This site posed a problem of mixed chemistry: a binder had to cover a helical face of alanine, valine, leucine and tryptophan while accommodating nearby arginines, polar side chains and a glycine-rich loop. The target was a tetratricopeptide repeat-containing protein from Actinomycetes, possibly a single domain of it. Every structure and outcome here was computed, and none was measured at the bench.

Target sequence: MLGAAERLAGQGDRNLSTRHWAASVQAEAYAALGDLDACEHAMERAEAVRDLSAESVNGGWLRFDGARLAEERGSRYVQLGRLDLAEEALERALAQMALAPGQSYRRRGAVLTDMAAIGAKRRDADQVVAYGKEAIGLARASGSGYAARRLQVLCDEFGPLSRDRRVAELGAEIATLRTP

Starting 72-residue minibinder: SSSAKEELRKILPYLVDDLPPEATEVIEYSKSKKEAEKKASKILDRYKSKGLSDNQIKAVKFLIDKRFEYDD

Structure prediction before any mutation:
Amino acid sequence: MLGAAERLAGQGDRNLSTRHWAASVQAEAYAALGDLDACEHAMERAEAVRDLSAESVNGGWLRFDGARLAEERGSRYVQLGRLDLAEEALERALAQMALAPGQSYRRRGAVLTDMAAIGAKRRDADQVVAYGKEAIGLARASGSGYAARRLQVLCDEFGPLSRDRRVAELGAEIATLRTP
Amino acid sequence: SSSAKEELRKILPYLVDDLPPEATEVIEYSKSKKEAEKKASKILDRYKSKGLSDNQIKAVKFLIDKRFEYDD
Repeated sequence: MLGAAERLAGQGDRNLSTRHWAASVQAEAYAALGDLDACEHAMERAEAVRDLSAESVNGGWLRFDGARLAEERGSRYVQLGRLDLAEEALERALAQMALAPGQSYRRRGAVLTDMAAIGAKRRDADQVVAYGKEAIGLARASGSGYAARRLQVLCDEFGPLSRDRRVAELGAEIATLRTP
Repeated sequence: SSSAKEELRKILPYLVDDLPPEATEVIEYSKSKKEAEKKASKILDRYKSKGLSDNQIKAVKFLIDKRFEYDD
């Protein structure tokens, strides 16, 4: 009773996207705990942000928008090992204009890295190579240390897949990326 | 660790709707983690006397940590 009604009444719409960001943080934490049902509930809360007008999204440090929601859902399903659901969500993210080739190197690169990680978890070398090669290209074009670090984490999942010549070559390419 | 996971499980229900509105503003508008922690401490002390629980206090601190996890 101390906060919720006062918060909504006293702040109007300005802080609603911050509240939805907190729901996405909640979803990430529940996924890390392996709690699929709680994670999905939190993701539904976070996804309600797309019902907000552009003026209701906070103008501060966080740009939490509808295009990012498919990226977040995909990542949560990868954490939970639900690979078919993750792939479906990430394919929808890639189809959005905001993530089209040439639009957002960092965000598109992250989604492609997750698609390659799905391939690695499936032991599917074709999927790893197809998405990994484009993600490397985006990491180089953007110079992003974050993108390079994520790709290096992906390499840790290759294991026996490194016997595939194309996966081994991908790992060698990733090793050439600069990290800050 | 399993202890860190148990603590997290206790605070997660409070992250979205059960926080003081001033704490939400501190999370959104502070320019540094140090500033956020200082401002939040005063707010949380005031609300503790009005019945804010330890887990709600920890939830605010968790969000501050998350907000400033990657300083630039």

The starting design, the first lead, laid helix 1 along the target's Gln26, Ala29, Tyr30 and Leu33. The following loop reached the target's Arg45, helix 2 met its Thr18 and Asn58, and helix 4 rested on its Trp21 and Val25.

## Step 1: Leu15 and Phe62

Swapping leucine 15 to phenylalanine and phenylalanine 62 to tyrosine gave a predicted interface better than the starting one. In helix 1, Leu15 had touched only the target's Gln26, whereas the broader ring also covered Val25, plausibly burying more nonpolar surface. In helix 4, Tyr62 kept its predecessor's contact with Val25. The backbone at binder Val16 and Leu19 also gained hydrogen bonds to the target's Arg19. Neither swap could be credited alone, and both entered the current lead.

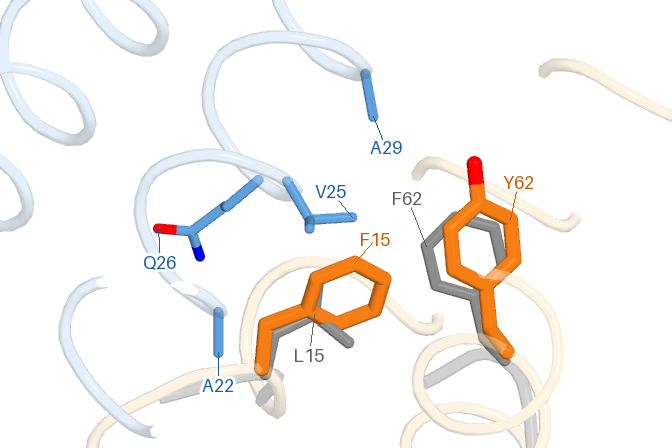
Leucine 15 to phenylalanine and phenylalanine 62 to tyrosine beside target Val25 and Gln26, with old side chains gray, new ones orange and target residues blue. These views use one predicted model apiece and draw its polar contacts as dashes; some don't hold up in repeat predictions, and the text doesn't count them.

## Step 2: Asp17 and Pro20

The variant with aspartate 17 to tyrosine and proline 20 to phenylalanine lost to the current lead on predicted affinity. Tyr17 lay against the target's Arg19, giving up the aspartate's salt bridge to Arg45, and Phe20 found no stable partner. The binder shifted, and its backbone bonds to Arg19 disappeared. Losing the charge, the proline's rigidity or both may have unsettled this loop. The pair was dropped.

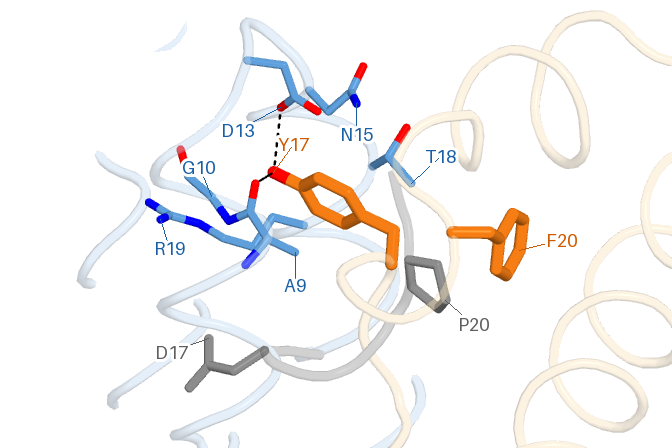
Aspartate 17 to tyrosine and proline 20 to phenylalanine near target Asn15, Thr18 and Arg19, with the old binder overlaid on the new pose.

## Step 3: Leu8 and Leu12

Introducing leucine 8 to isoleucine and leucine 12 to glutamine decreased the predicted affinity. In helix 1, Ile8 still touched the target's Ala29 but no longer reached Leu33. Gln12 added side-chain hydrogen bonds to the target's Gln26 and Tyr30, yet the binder moved and its Thr24 left target Thr18 and Arg19. The new polar bonds apparently did not repay the lost packing, and neither swap was kept.

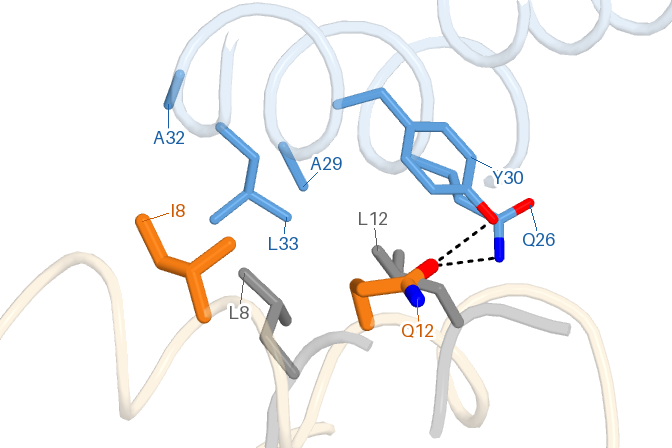
Leucine 8 to isoleucine and leucine 12 to glutamine against target Gln26, Ala29, Tyr30 and Leu33.

## Step 4: Glu22

With glutamate 22 to aspartate, the modelled interaction kept about the strength of the current lead. Neither acid made lasting contact from this helix 2 position, so shortening the side chain probably mattered little. A new hydrogen bond from binder Glu28 to target Asn58 brought no clear benefit, and Glu22 stayed.

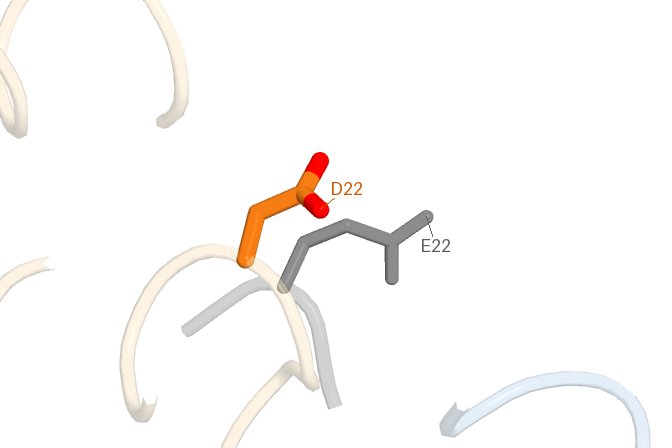
Glutamate 22 to aspartate, with no target residue close enough to draw.

## Step 5: Lys5

The interface for lysine 5 to tyrosine was predicted to be worse than that of the current lead. Both side chains leaned on the target's Leu33 from helix 1, so the ring found no additional partner. Farther away, binder Glu28 lost its hydrogen bond to the backbone of target Gly59. The local contacts did not explain the decline, and Lys5 was retained.

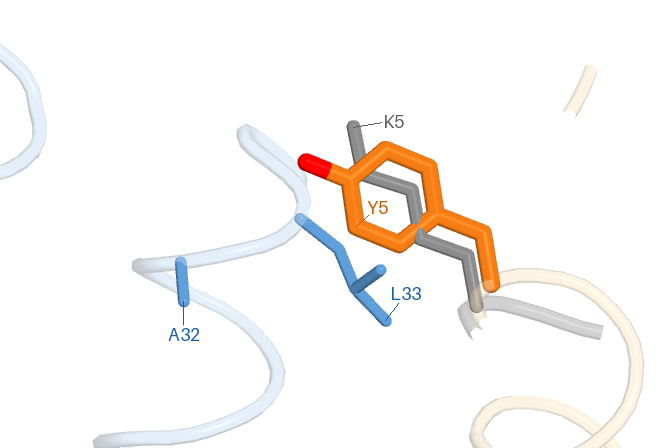
Lysine 5 to tyrosine next to target Ala32 and Leu33.

## Step 6: Leu19 and Arg67

Against the current lead, leucine 19 to tyrosine with arginine 67 to lysine lost on computed affinity. Lys67 preserved the helix 4 contacts with the target's Trp21 and Trp61, but Tyr19 lost the loop's backbone bond to target Arg19. Binder Ile27 also left target Thr18, although the binder's tail gained polar contacts with target Arg106 and Arg149. The loop was the likelier culprit, though the swaps were not separated. Both were discarded.

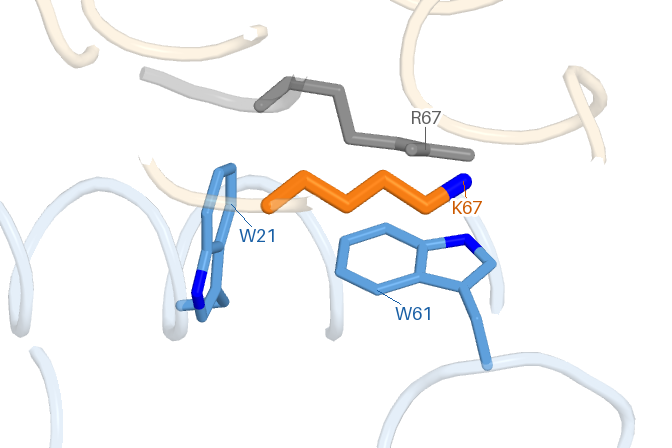
Arginine 67 to lysine beside target Trp21 and Trp61.

## Step 7: Phe15

Introducing phenylalanine 15 to proline sharply decreased the predicted affinity. The ring had covered the target's Val25 and Gln26, and the variant could not be placed reliably at all. Proline lacks both the reach of leucine or phenylalanine and a backbone amide hydrogen, so it probably removed packing and distorted the end of helix 1. Phe15 stayed.

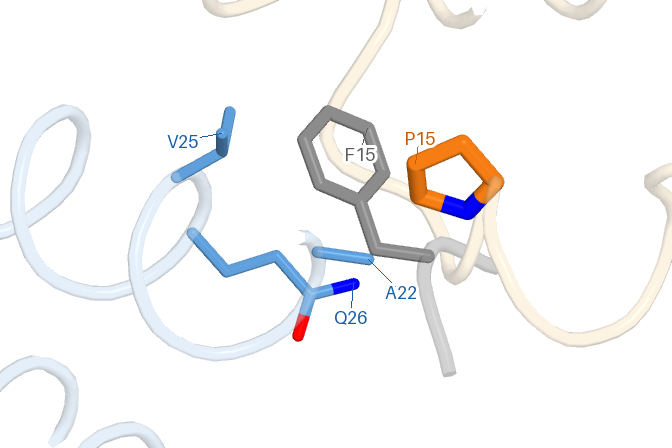
Phenylalanine 15 to proline near target Ala22, Val25 and Gln26.

## Step 8: Glu28

The interaction made by glutamate 28 to histidine roughly matched the current lead in predicted strength. From helix 2, the glutamate had hydrogen-bonded to the target's Thr18, Trp61 and Gly59 backbone, while histidine engaged only Thr18. Binder Leu19 lost its backbone bond, but binder Val16 reached target Arg45 and Asp72 paired with target Arg149, perhaps compensating. Glu28 was kept.

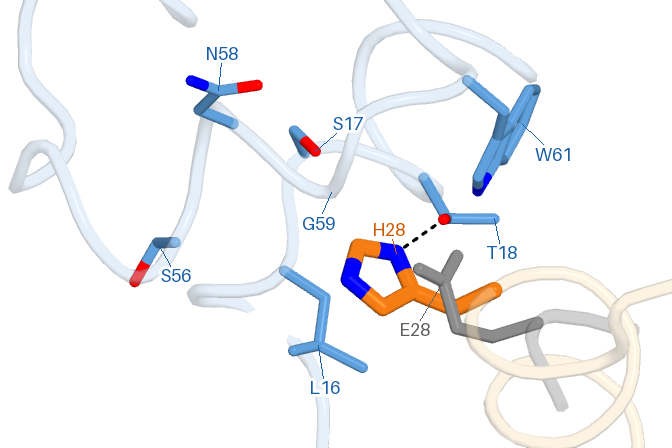
Glutamate 28 to histidine among target Thr18, Asn58, Gly59 and Trp61.

## Step 9: Val16 and Glu28

Valine 16 to glutamine with glutamate 28 to methionine gave a poorer predicted interface than the current lead. Gln16 traded the loop's packing on target Ala22 and Ala23 for hydrogen bonds to Gln26 and the Arg19 backbone. Met28 made the opposite trade, replacing hydrogen bonds with packing on target Thr18, Trp21, Trp61 and Leu62. The binder shifted. Either side chain may have mismatched the polarity of its surroundings, and neither was carried forward.

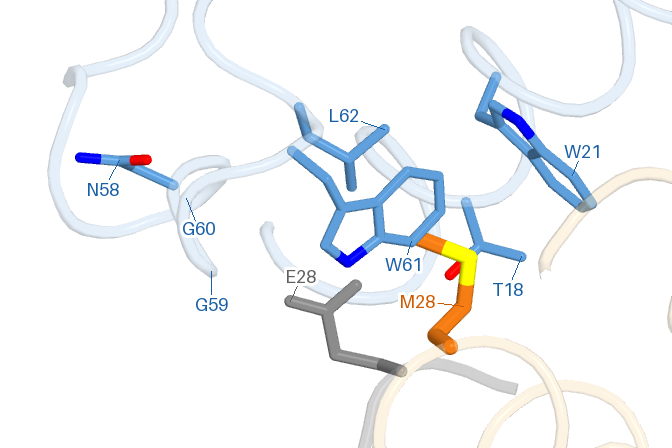
Glutamate 28 to methionine near target Thr18, Trp21, Trp61 and Leu62.

## Step 10: Tyr47

The tyrosine 47 to leucine variant beat the current lead on predicted affinity. Neither residue at this helix 3 position held on to the target. Elsewhere, binder Glu25 gained a hydrogen bond to target Asn15, and binder Glu28 gave up Gly59 for contact with Gly60 and a backbone-to-backbone bond with Trp61. The effect seemed indirect, perhaps a repacking within the binder that reseated helix 2. Leu47 joined the current lead.

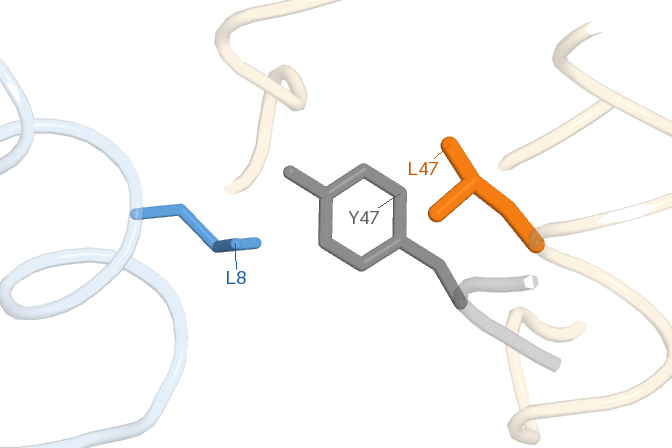
Tyrosine 47 to leucine, with target Leu8 drawn.

## Step 11: Pro21

Introducing proline 21 to valine left the predicted affinity essentially unchanged. Proline had rested on the target's Gln11 at the start of helix 2, while valine only grazed Asp13, Asn15 and Arg19. Binder Glu25 lost its bond to target Asn15. These contacts appeared dispensable, and Pro21 remained.

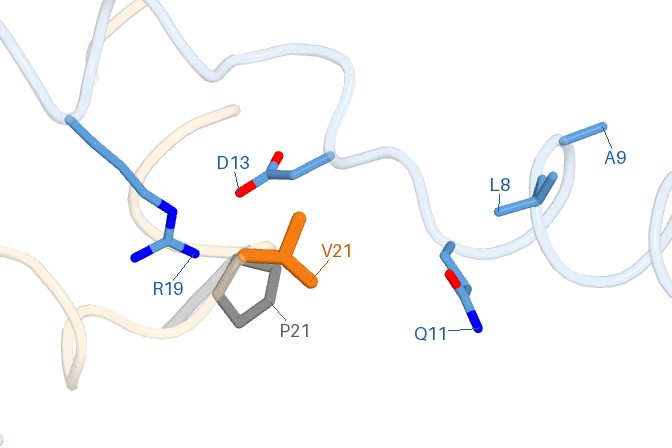
Proline 21 to valine near target Gln11, Asp13 and Arg19.

## Step 12: Glu28 and Tyr29

With glutamate 28 to glutamine and tyrosine 29 to asparagine, the modelled interaction lost strength against the current lead. Gln28 still bonded to the target's Thr18 and Trp61, but lost the glutamate's hydrogen bonds to Asn58 and the backbone of Gly60, Leu62 and Arg63. Asn29 gave up the tyrosine's contact with Gly60. A carboxylate suits backbone amides, but histidine had tied in an earlier lead, so the lost charge could not simply be blamed. Both swaps were dropped.

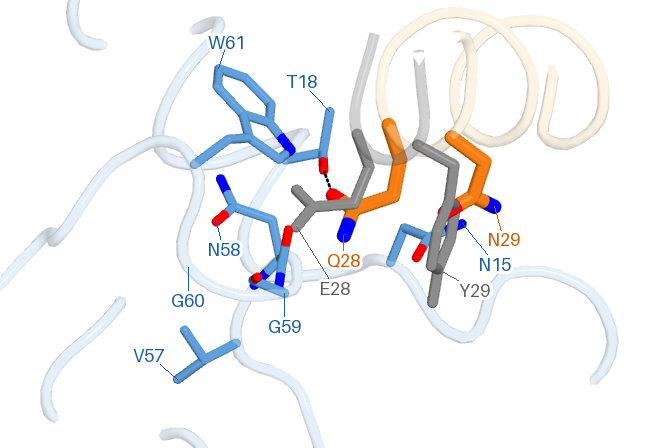
Glutamate 28 to glutamine and tyrosine 29 to asparagine beside target Thr18, Asn58, Gly60 and Trp61.

## Step 13: Pro13 and Lys66

The predicted interface for proline 13 to lysine with lysine 66 to valine was far worse than that of the current lead, and no dependable binding mode emerged. In helix 1, Pro13 had only brushed the target's Gln26 and Tyr30. In helix 4, Lys66 had lain across the target's Trp21 and Val25 and formed a salt bridge with target Glu28. Short, uncharged valine could hardly do both jobs, though losing the proline may also have contributed. The pair was discarded.

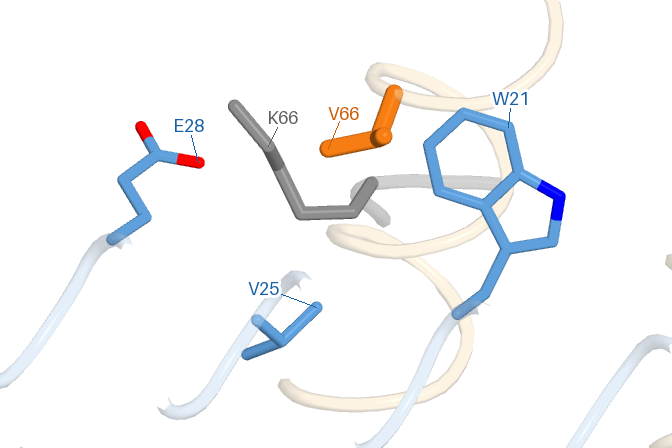
Lysine 66 to valine facing target Trp21, Val25 and Glu28.

## Step 14: Leu19

The leucine 19 to glutamate variant lost heavily to the current lead on predicted affinity, and its placement became uncertain. Leu19 had bonded to the target's Arg19 through its backbone, so the contacts did not explain the side chain's importance. Since tyrosine had also appeared in a losing variant, leucine may have held the loop in shape in a way neither replacement could. It was retained.

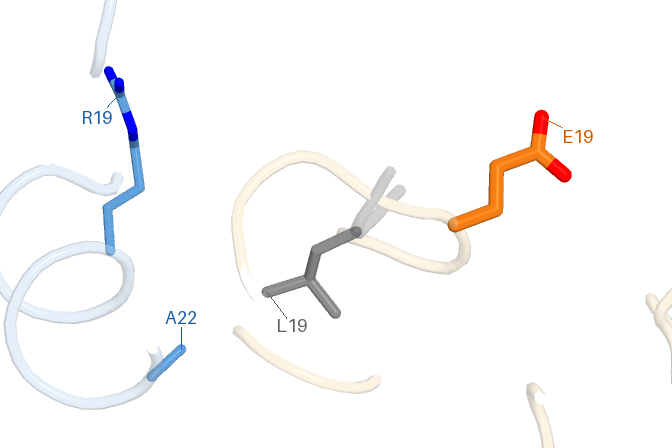
Leucine 19 to glutamate near target Arg19 and Ala22.

## Step 15: Arg9

Introducing arginine 9 to serine left the computed affinity about the same. The arginine had lain against the target's Leu33 from helix 1, and serine hardly reached it. Binder Lys5 and Leu8 presumably covered that leucine well enough. Arg9 stayed.

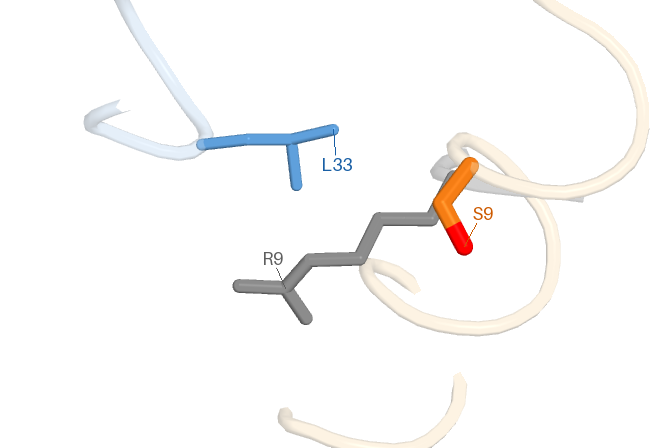
Arginine 9 to serine beside target Leu33.

## What the predictions favored

The best design was the lead from step 10, carrying Phe15, Leu47 and Tyr62. It had a confidently modelled interface and was predicted to bind far better than the start.

Final sequence: SSSAKEELRKILPYFVDDLPPEATEVIEYSKSKKEAEKKASKILDRLKSKGLSDNQIKAVKYLIDKRFEYDD

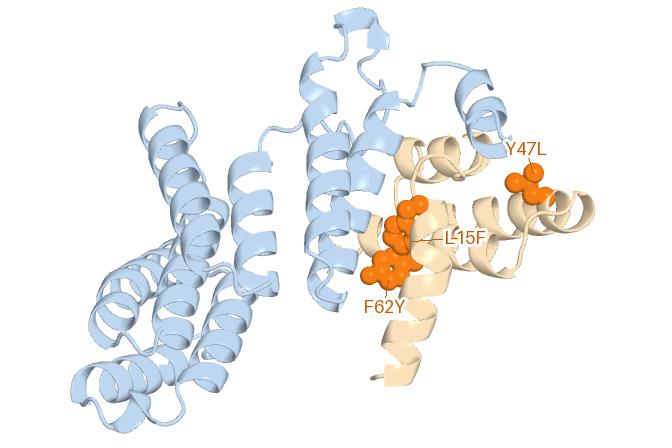
The final complex, with the target pale blue, the binder pale orange and side chains that differ from the start as orange spheres.

The predictions favored nonpolar coverage of the target's helical face: binder Leu8 and Leu12 over Ala29, Tyr30 and Leu33, Phe15 over Val25 and Gln26, and Val16 over Ala22 and Ala23. Helix 4 completed the cover of target Trp21 and Val25 with Tyr62, Leu63, Arg67 and Lys66, whose long, positive side chain also reached target Glu28.

Around that patch, the favored design paired Asp17 with target Arg45, offered loop backbone to target Arg19 and pointed a hydrogen-bonding residue at position 28 toward Thr18 and the glycine-rich loop. Positions 9, 21 and 22 tolerated the swaps tried, while Leu47 helped without steady target contact.

The clearest things to avoid were proline at 15 and glutamate at 19, followed by tyrosine at 5. On the less certain evidence of paired swaps, the predictions also disfavored shortening Lys66, putting aromatic rings in the loop after helix 1, and trading the packing at 12 or 16 for extra hydrogen bonds.